Interviewer: The surface this binder covers is a helical face of a YlbF family regulator from a Lachnospiraceae bacterium. The binder is a nanobody, and both chains are numbered sequentially, without an antibody numbering scheme.

Target: MEQTLDRAVEVLIEQLLLTTEYTTYLKMKEKIEDDEECLNKIRRFRQLSDELQNLTDEQRIREAARIEAECDALCDDPRVLDFMQSEIDFVRLYQGIIGRIITEIDIED

Starting binder: DVQLVESGGGLVQPGGSLRLSCAASGRTFVLRNYGWFRQAPGKEREFVVAINPYGGTKDAVSLEGRFTISRDNAKNTVYLQINSLRPEDTAVYYCASIIRTGGRLYIEESDFTYWGQGTLVTVSS

Backbone model:
Amino acid sequence: MEQTLDRAVEVLIEQLLLTTEYTTYLKMKEKIEDDEECLNKIRRFRQLSDELQNLTDEQRIREAARIEAECDALCDDPRVLDFMQSEIDFVRLYQGIIGRIITEIDIED
Amino acid sequence: DVQLVESGGGLVQPGGSLRLSCAASGRTFVLRNYGWFRQAPGKEREFVVAINPYGGTKDAVSLEGRFTISRDNAKNTVYLQINSLRPEDTAVYYCASIIRTGGRLYIEESDFTYWGQGTLVTVSS
Repeated sequence: MEQTLDRAVEVLIEQLLLTTEYTTYLKMKEKIEDDEECLNKIRRFRQLSDELQNLTDEQRIREAARIEAECDALCDDPRVLDFMQSEIDFVRLYQGIIGRIITEIDIED
Repeated sequence: DVQLVESGGGLVQPGGSLRLSCAASGRTFVLRNYGWFRQAPGKEREFVVAINPYGGTKDAVSLEGRFTISRDNAKNTVYLQINSLRPEDTAVYYCASIIRTGGRLYIEESDFTYWGQGTLVTVSS
């Protein structure tokens, strides 16, 4: 990477780390980092979400609603939902920056 | 259980615009992909557009970008903006959802779990 581009990336990262979205994410992460009950629920949610994405059409008819109901139940814990919300908010910001780059540089699909 | 209720359908003239709404229930709105599908009389239901929790979208290439999805996380509502309406856009429009996590930008067109009852859009010929 050219020196000028590397410096620009460093500045962008510095600005990302100063956003409200990132600082909120860090606060939520700190609240749960030693909370094994909450962490286990988050891990279970991610496992179920991944399973949901990999179902065959036949399995989806039989299993999808049950799997989603378990995911919903895990989010009844506000610790889980609050953390996942903060993570999504930061990832949305990051993905928005990527989207601007793609759109404004105008590379053909 | 997630319930999806579409509204905003009606009769419109060719070249016009229309905004459909999908009210979603439940605590997991922010963790879900949402999609719009449509079914014209005598045809199979087809994918129109979808949005992930991070704001990324995918639309059906054949619809030439005339359909835009958005979401309002504060109101638990998903929108479909339809522009440059044509008579062939006459259909029942359905909202659909599925839980989706991770930072993936890719949206699968066929993997939705919950469906609304639909709202009819009629474009006069």

What is that face like?

Designer: It mixes hydrophobic target residues, such as F45, M84 and I88, with acidic E68, D72 and D76. Every structure and outcome here is computed rather than measured.

Interviewer: In CDR3, binder I99 rests against target F45, E68 and C71, its backbone hydrogen bonding to E68. Does I99Y weaken the predicted hold?

Designer: No, it is about the same, so the starting design remains the incumbent. Tyrosine keeps that packing and hydrogen bonds to target D72, but binder T28 loses D72. The changes may cancel.

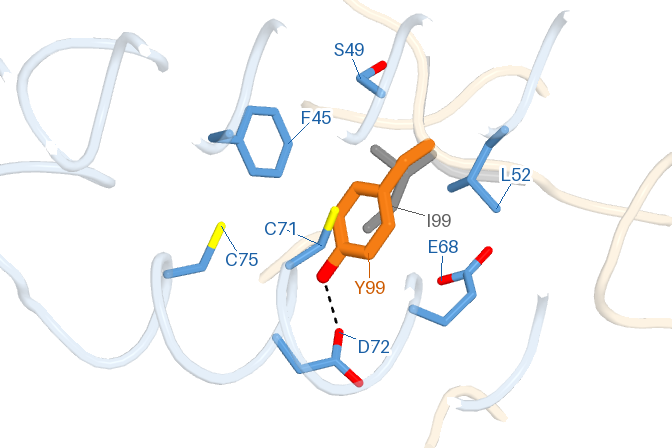
I99Y near target F45, E68 and D72, with the old side chain gray, the new orange and target residues blue. Dashes in these pictures mark polar contacts in a single prediction; only those that persist from model to model count as bonds in the text.

Interviewer: That T28, in CDR1, hydrogen bonds to target D72 and lies against D72 and C75. How would you classify T28I?

Designer: Detrimental to predicted affinity. No reliable pose emerges. Isoleucine has no hydroxyl to offer the carboxylate, which probably matters.

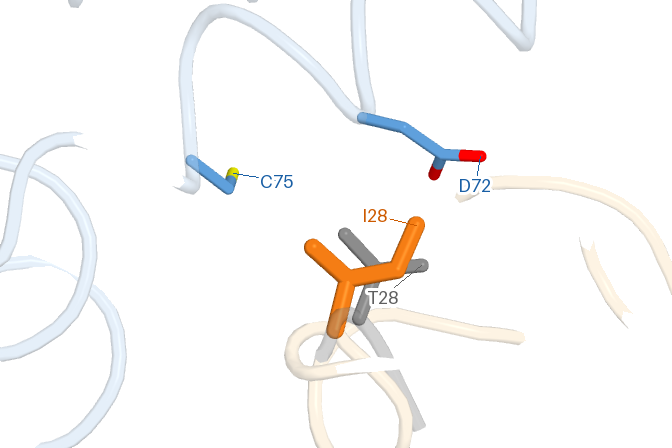
T28I beside target D72 and C75.

Interviewer: I99N+R104K changes that packed isoleucine and a CDR3 arginine grazing target Q53. Would it hold more firmly?

Designer: No, far less firmly in the prediction, and its placement is uncertain. Small, polar asparagine may suit target F45 poorly, though neither edit is isolated.

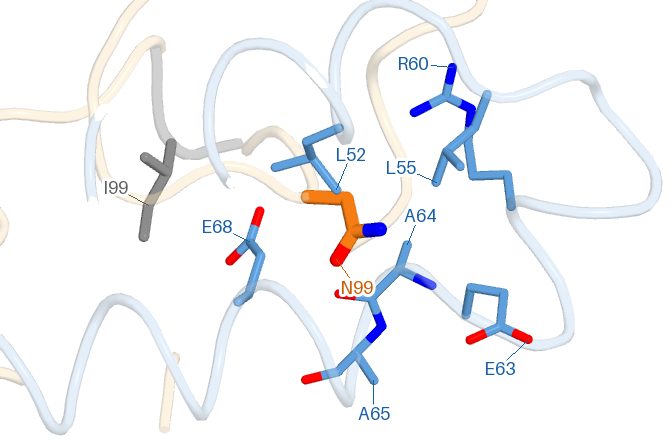
I99N, laid onto the earlier pose, near target L52, A64 and E68.

Interviewer: In CDR2, binder Y54 lies across target I88, V91, R92 and Q95. Is Y54R a gain or a loss?

Designer: Seemingly a large loss in predicted binding, without a dependable pose. Arginine likely trades useful aromatic packing for a positive charge near target R92.

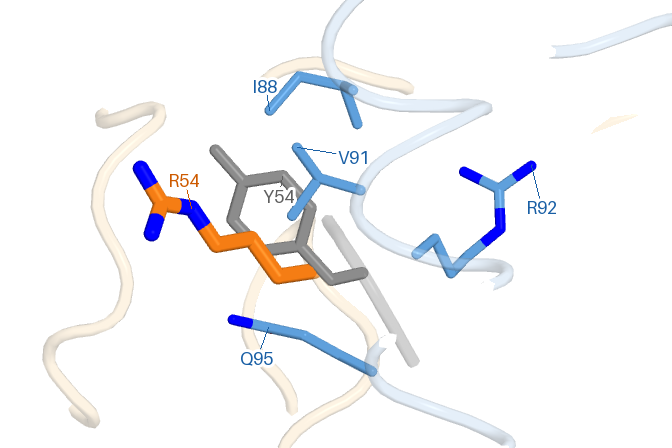
Y54R among target I88, V91, R92 and Q95.

Interviewer: At CDR3's end, binder T113 touches target A64 and hydrogen bonds to E68, which binder Y114 also touches. Does T113R+Y114T reduce the hold?

Designer: Yes, the predicted hold is reduced, and the pose is unsettled. Arginine might not fit where the compact threonine sits, but either edit could be responsible.

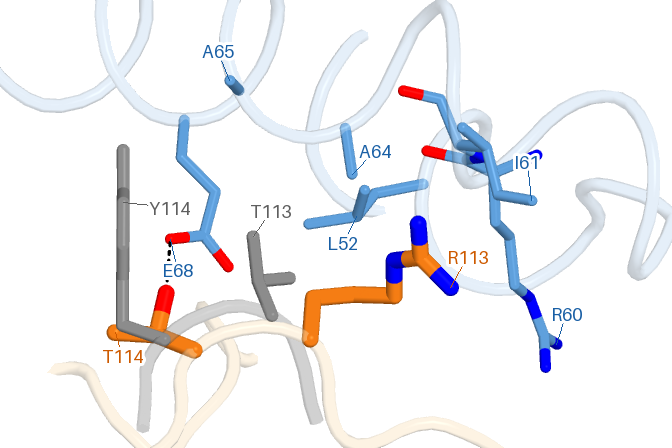
T113R+Y114T near target A64, A65 and E68.

Interviewer: Binder R27, in CDR1, forms a salt bridge with target D76. Is R27W enhancing, neutral or detrimental?

Designer: Strongly detrimental, as modelled. With no trustworthy pose, I can only suspect that the bulky ring is hard to accommodate.

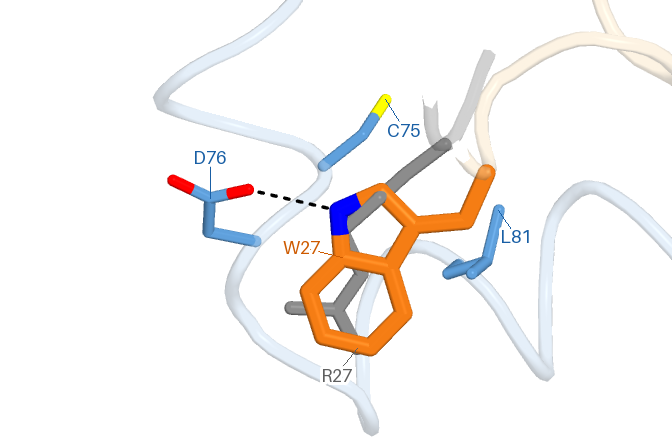
R27W near target C75, D76 and L81.

Interviewer: Y54W+Y114R replaces the binder tyrosines lying on target I88 and E68, respectively. Would the grip be firmer?

Designer: No, it is predicted to be weaker. Tryptophan covers the same residues and arginine forms a salt bridge with target E68, while binder T113 stops packing there. Those contacts don't clearly explain the drop.

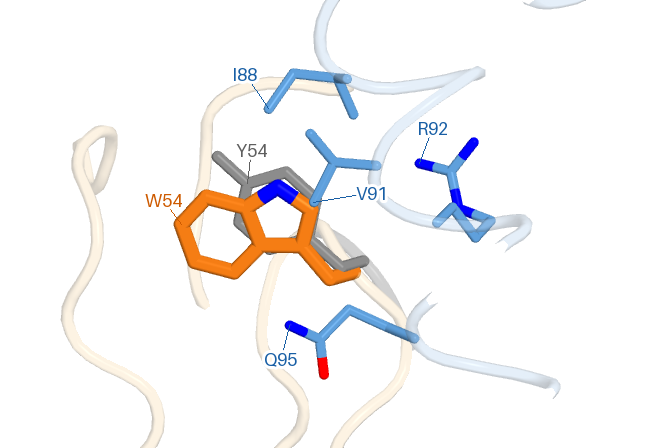
Y54W among target I88, V91, R92 and Q95.

Interviewer: Binder P53 touches target I88, its backbone hydrogen bonding to R92. Is P53Q+I99R, which also replaces the isoleucine on target F45, a gain or a loss?

Designer: Apparently a heavy loss for computed binding. No convincing pose appears. Both edits put polar groups at nonpolar contacts, so either may be costly.

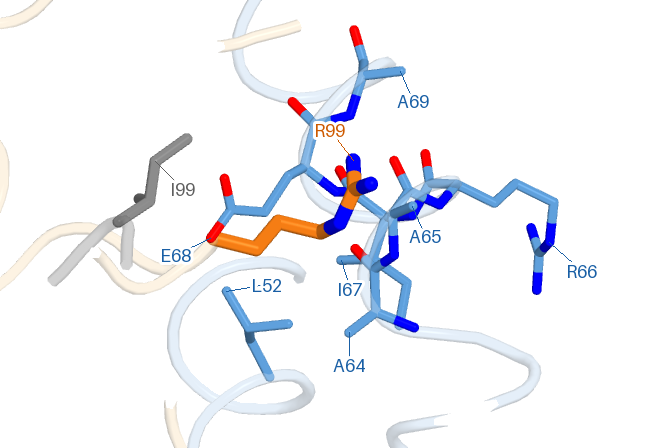
I99R, laid onto the earlier pose, near target L52, A64 and E68.

Interviewer: T28N+V30Y changes the threonine on target D72 and C75, plus a CDR1 valine against target Q85. Does the hold suffer?

Designer: Yes, the modelled hold weakens. Tyrosine still meets Q85, and asparagine bonds to D72 but lacks threonine's packing. Binder D1 also comes near the like-charged target D72. Either effect could contribute.

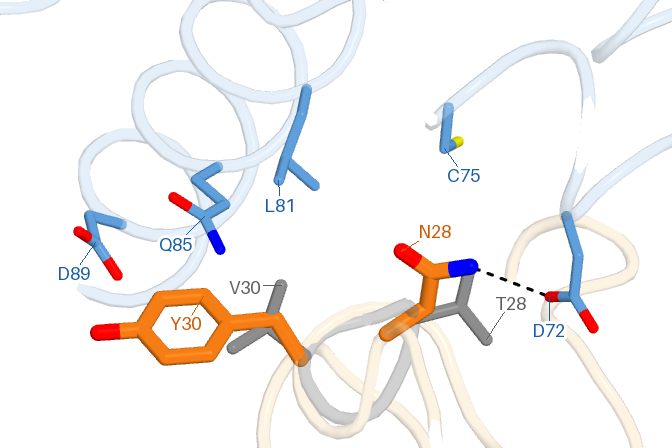
T28N+V30Y near target D72, C75 and Q85.

Interviewer: Back to the binder arginine paired with target D76. How would you class R27G?

Designer: Enhancing, by prediction, and this variant becomes the incumbent. Glycine only brushes target D72. The salt bridge goes, as does some packing by binder T28 and V30, but T28 gains a backbone hydrogen bond to D72. Glycine's flexibility probably lets the loop settle differently.

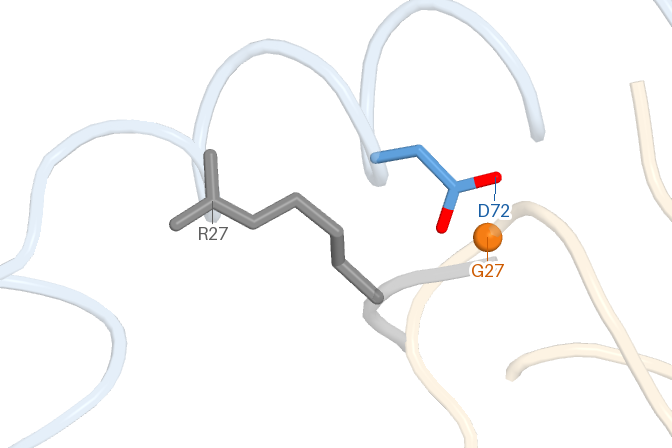
R27G near target D72, with the old binder laid onto the new pose.

Interviewer: Binder T28 now bonds to target D72 through backbone and side chain, and touches C75. Would T28S hold more tightly?

Designer: No, less tightly, the prediction says. Serine keeps only the backbone bond, though binder V30 and L31 pick up contacts. Threonine's methyl group may both pack on C75 and orient the hydroxyl.

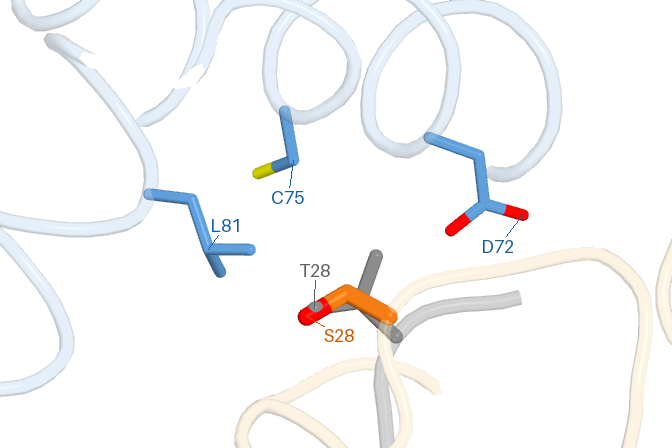
T28S near target D72, C75 and L81.

Interviewer: And T28Y, replacing that same threonine on target D72 and C75: gain or loss?

Designer: Seemingly a loss in expected affinity. Tyrosine reaches target L81 and bonds to D76 and the C75 backbone, but both bonds to D72 vanish, and binder L31 shifts from target I88 to C75. The new contacts apparently cannot compensate.

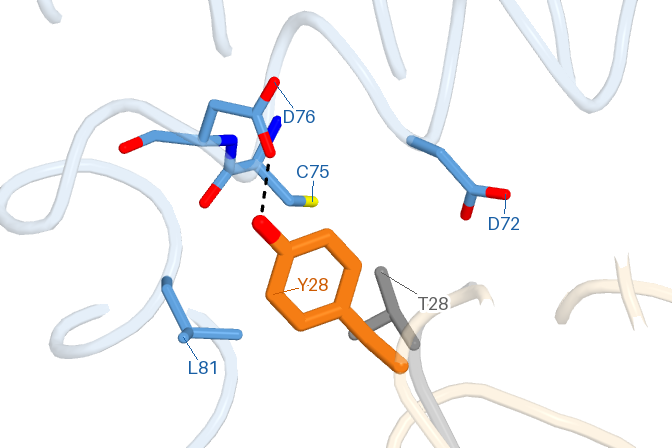
T28Y among target D72, C75, D76 and L81.

Interviewer: P53I+T101L changes the proline on target I88 and a CDR3 threonine on target F45. Does it loosen the hold?

Designer: No, the predicted hold becomes firmer, and both edits join R27G in the incumbent. Isoleucine keeps proline's contacts, while leucine spans target F45, S49 and M84. Nearby packing rearranges, with binder L31 leaving M84 and I88 for C75. Better hydrophobic coverage is plausible, but the credit can't be divided.

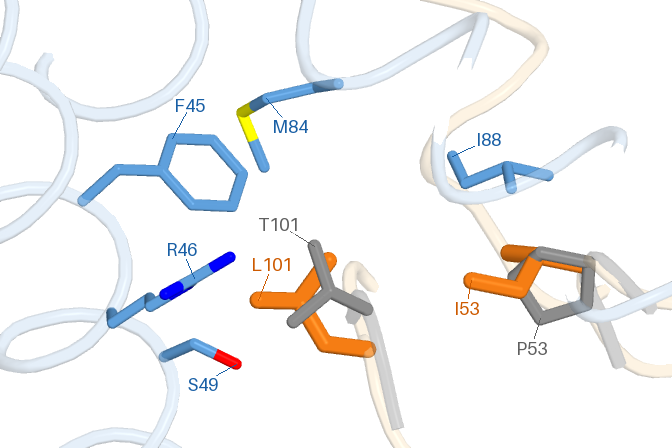
P53I+T101L near target F45, S49, M84 and I88.

Interviewer: Binder G27 just skims target D72. How does G27R classify in this incumbent?

Designer: Severely detrimental to predicted binding. The salt bridge to target D76 returns, but binder T28 loses its backbone bond to D72, and binder S110 its bond to target D57. Together with the tryptophan result, this suggests a large residue here hinders the loop's seating.

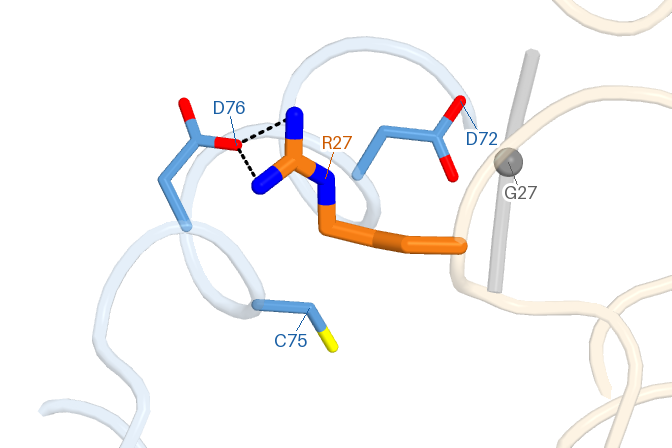
G27R near target D72, C75 and D76, with the old binder laid onto the new pose.

Interviewer: Binder G102, in CDR3, has no lasting target contact. Would G102S give a firmer grip?

Designer: No, the computed grip is weaker. Serine makes no lasting contact either, and binder L101 gains a backbone bond to target S49. The contacts don't explain this, though the loop may need glycine's freedom.

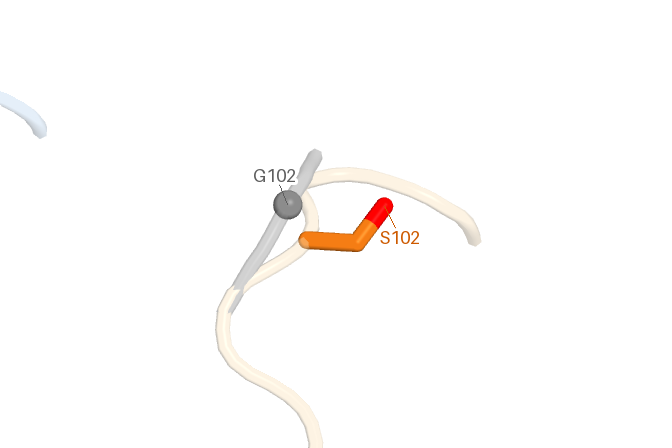
G102S, with no target residue close enough to draw.

Interviewer: Binder V30 touches target Q85, and binder L31 sits on target F45 and C75. Is V30K+L31F a gain or a loss?

Designer: Seemingly a large loss for modelled binding. Lysine still meets Q85 and phenylalanine adds target L81, M84 and I88, yet binder T28 loses its backbone bond to target D72. Extra bulk may displace the loop, though neither edit is tested alone.

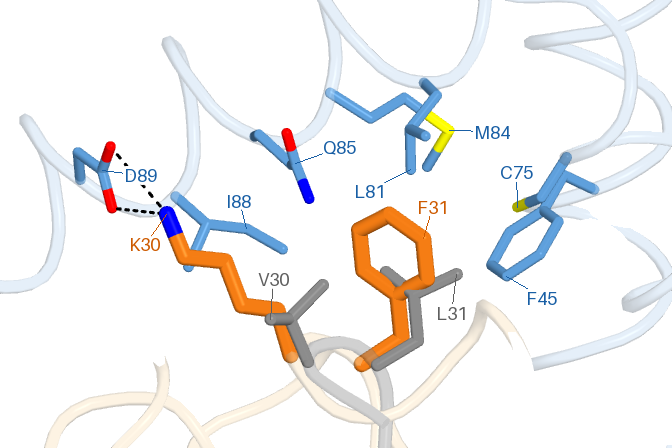
V30K+L31F near target F45, C75, M84, Q85 and I88.

Interviewer: In CDR3, binder I98 grazes target R60 and E68, and binder E108 has no stable contact. Does I98H+E108R reduce the hold?

Designer: No, it is predicted to tighten, making this variant the incumbent. Histidine only brushes E68. Arginine forms a salt bridge with target D57, despite the positive R60 nearby, and binder L31 regains target M84 and I88. The charge pairing may help, but histidine's share is unknown.

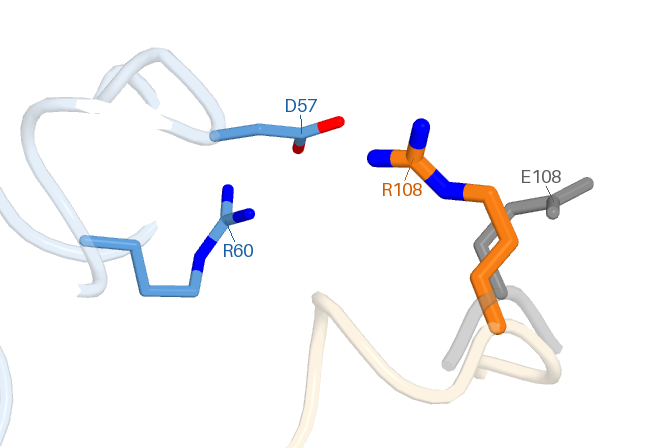
E108R beside target D57 and R60.

Interviewer: Which design is best overall?

Designer: That one, R27G+P53I+I98H+T101L+E108R. Its predicted binding is far better than the start's, with a confidently modelled interface.

Final binder: DVQLVESGGGLVQPGGSLRLSCAASGGTFVLRNYGWFRQAPGKEREFVVAINIYGGTKDAVSLEGRFTISRDNAKNTVYLQINSLRPEDTAVYYCASHIRLGGRLYIRESDFTYWGQGTLVTVSS

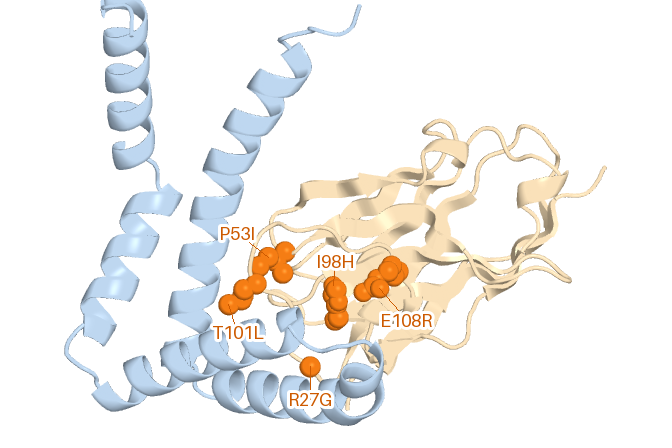
The final complex, target pale blue and binder pale orange, with changed side chains as orange spheres.

Interviewer: What does this target want from a binder?

Designer: The predictions favor aliphatic side chains at binder positions 31, 53, 99 and 101, covering target F45, L52, M84 and I88, although tyrosine is tolerated at 99. They favor tyrosine at 54, against target V91 and R92, and threonine at 28, bonded to target D72, with glycine preceding it.

Among the modelled polar contacts, binder R32 pairs with target E68 and D72, binder T113 with E68, binder R108 and S110 with target D57, and binder D111 with target R60.

The predictions disfavor large residues at binder position 27, arginine at 54, and replacing T28 or G102. Variants with asparagine or arginine at 99, or added bulk at 30 and 31, also fare poorly, though only as paired edits. An extra salt bridge or broader packing seems a poor trade when it costs T28 its bonds to target D72.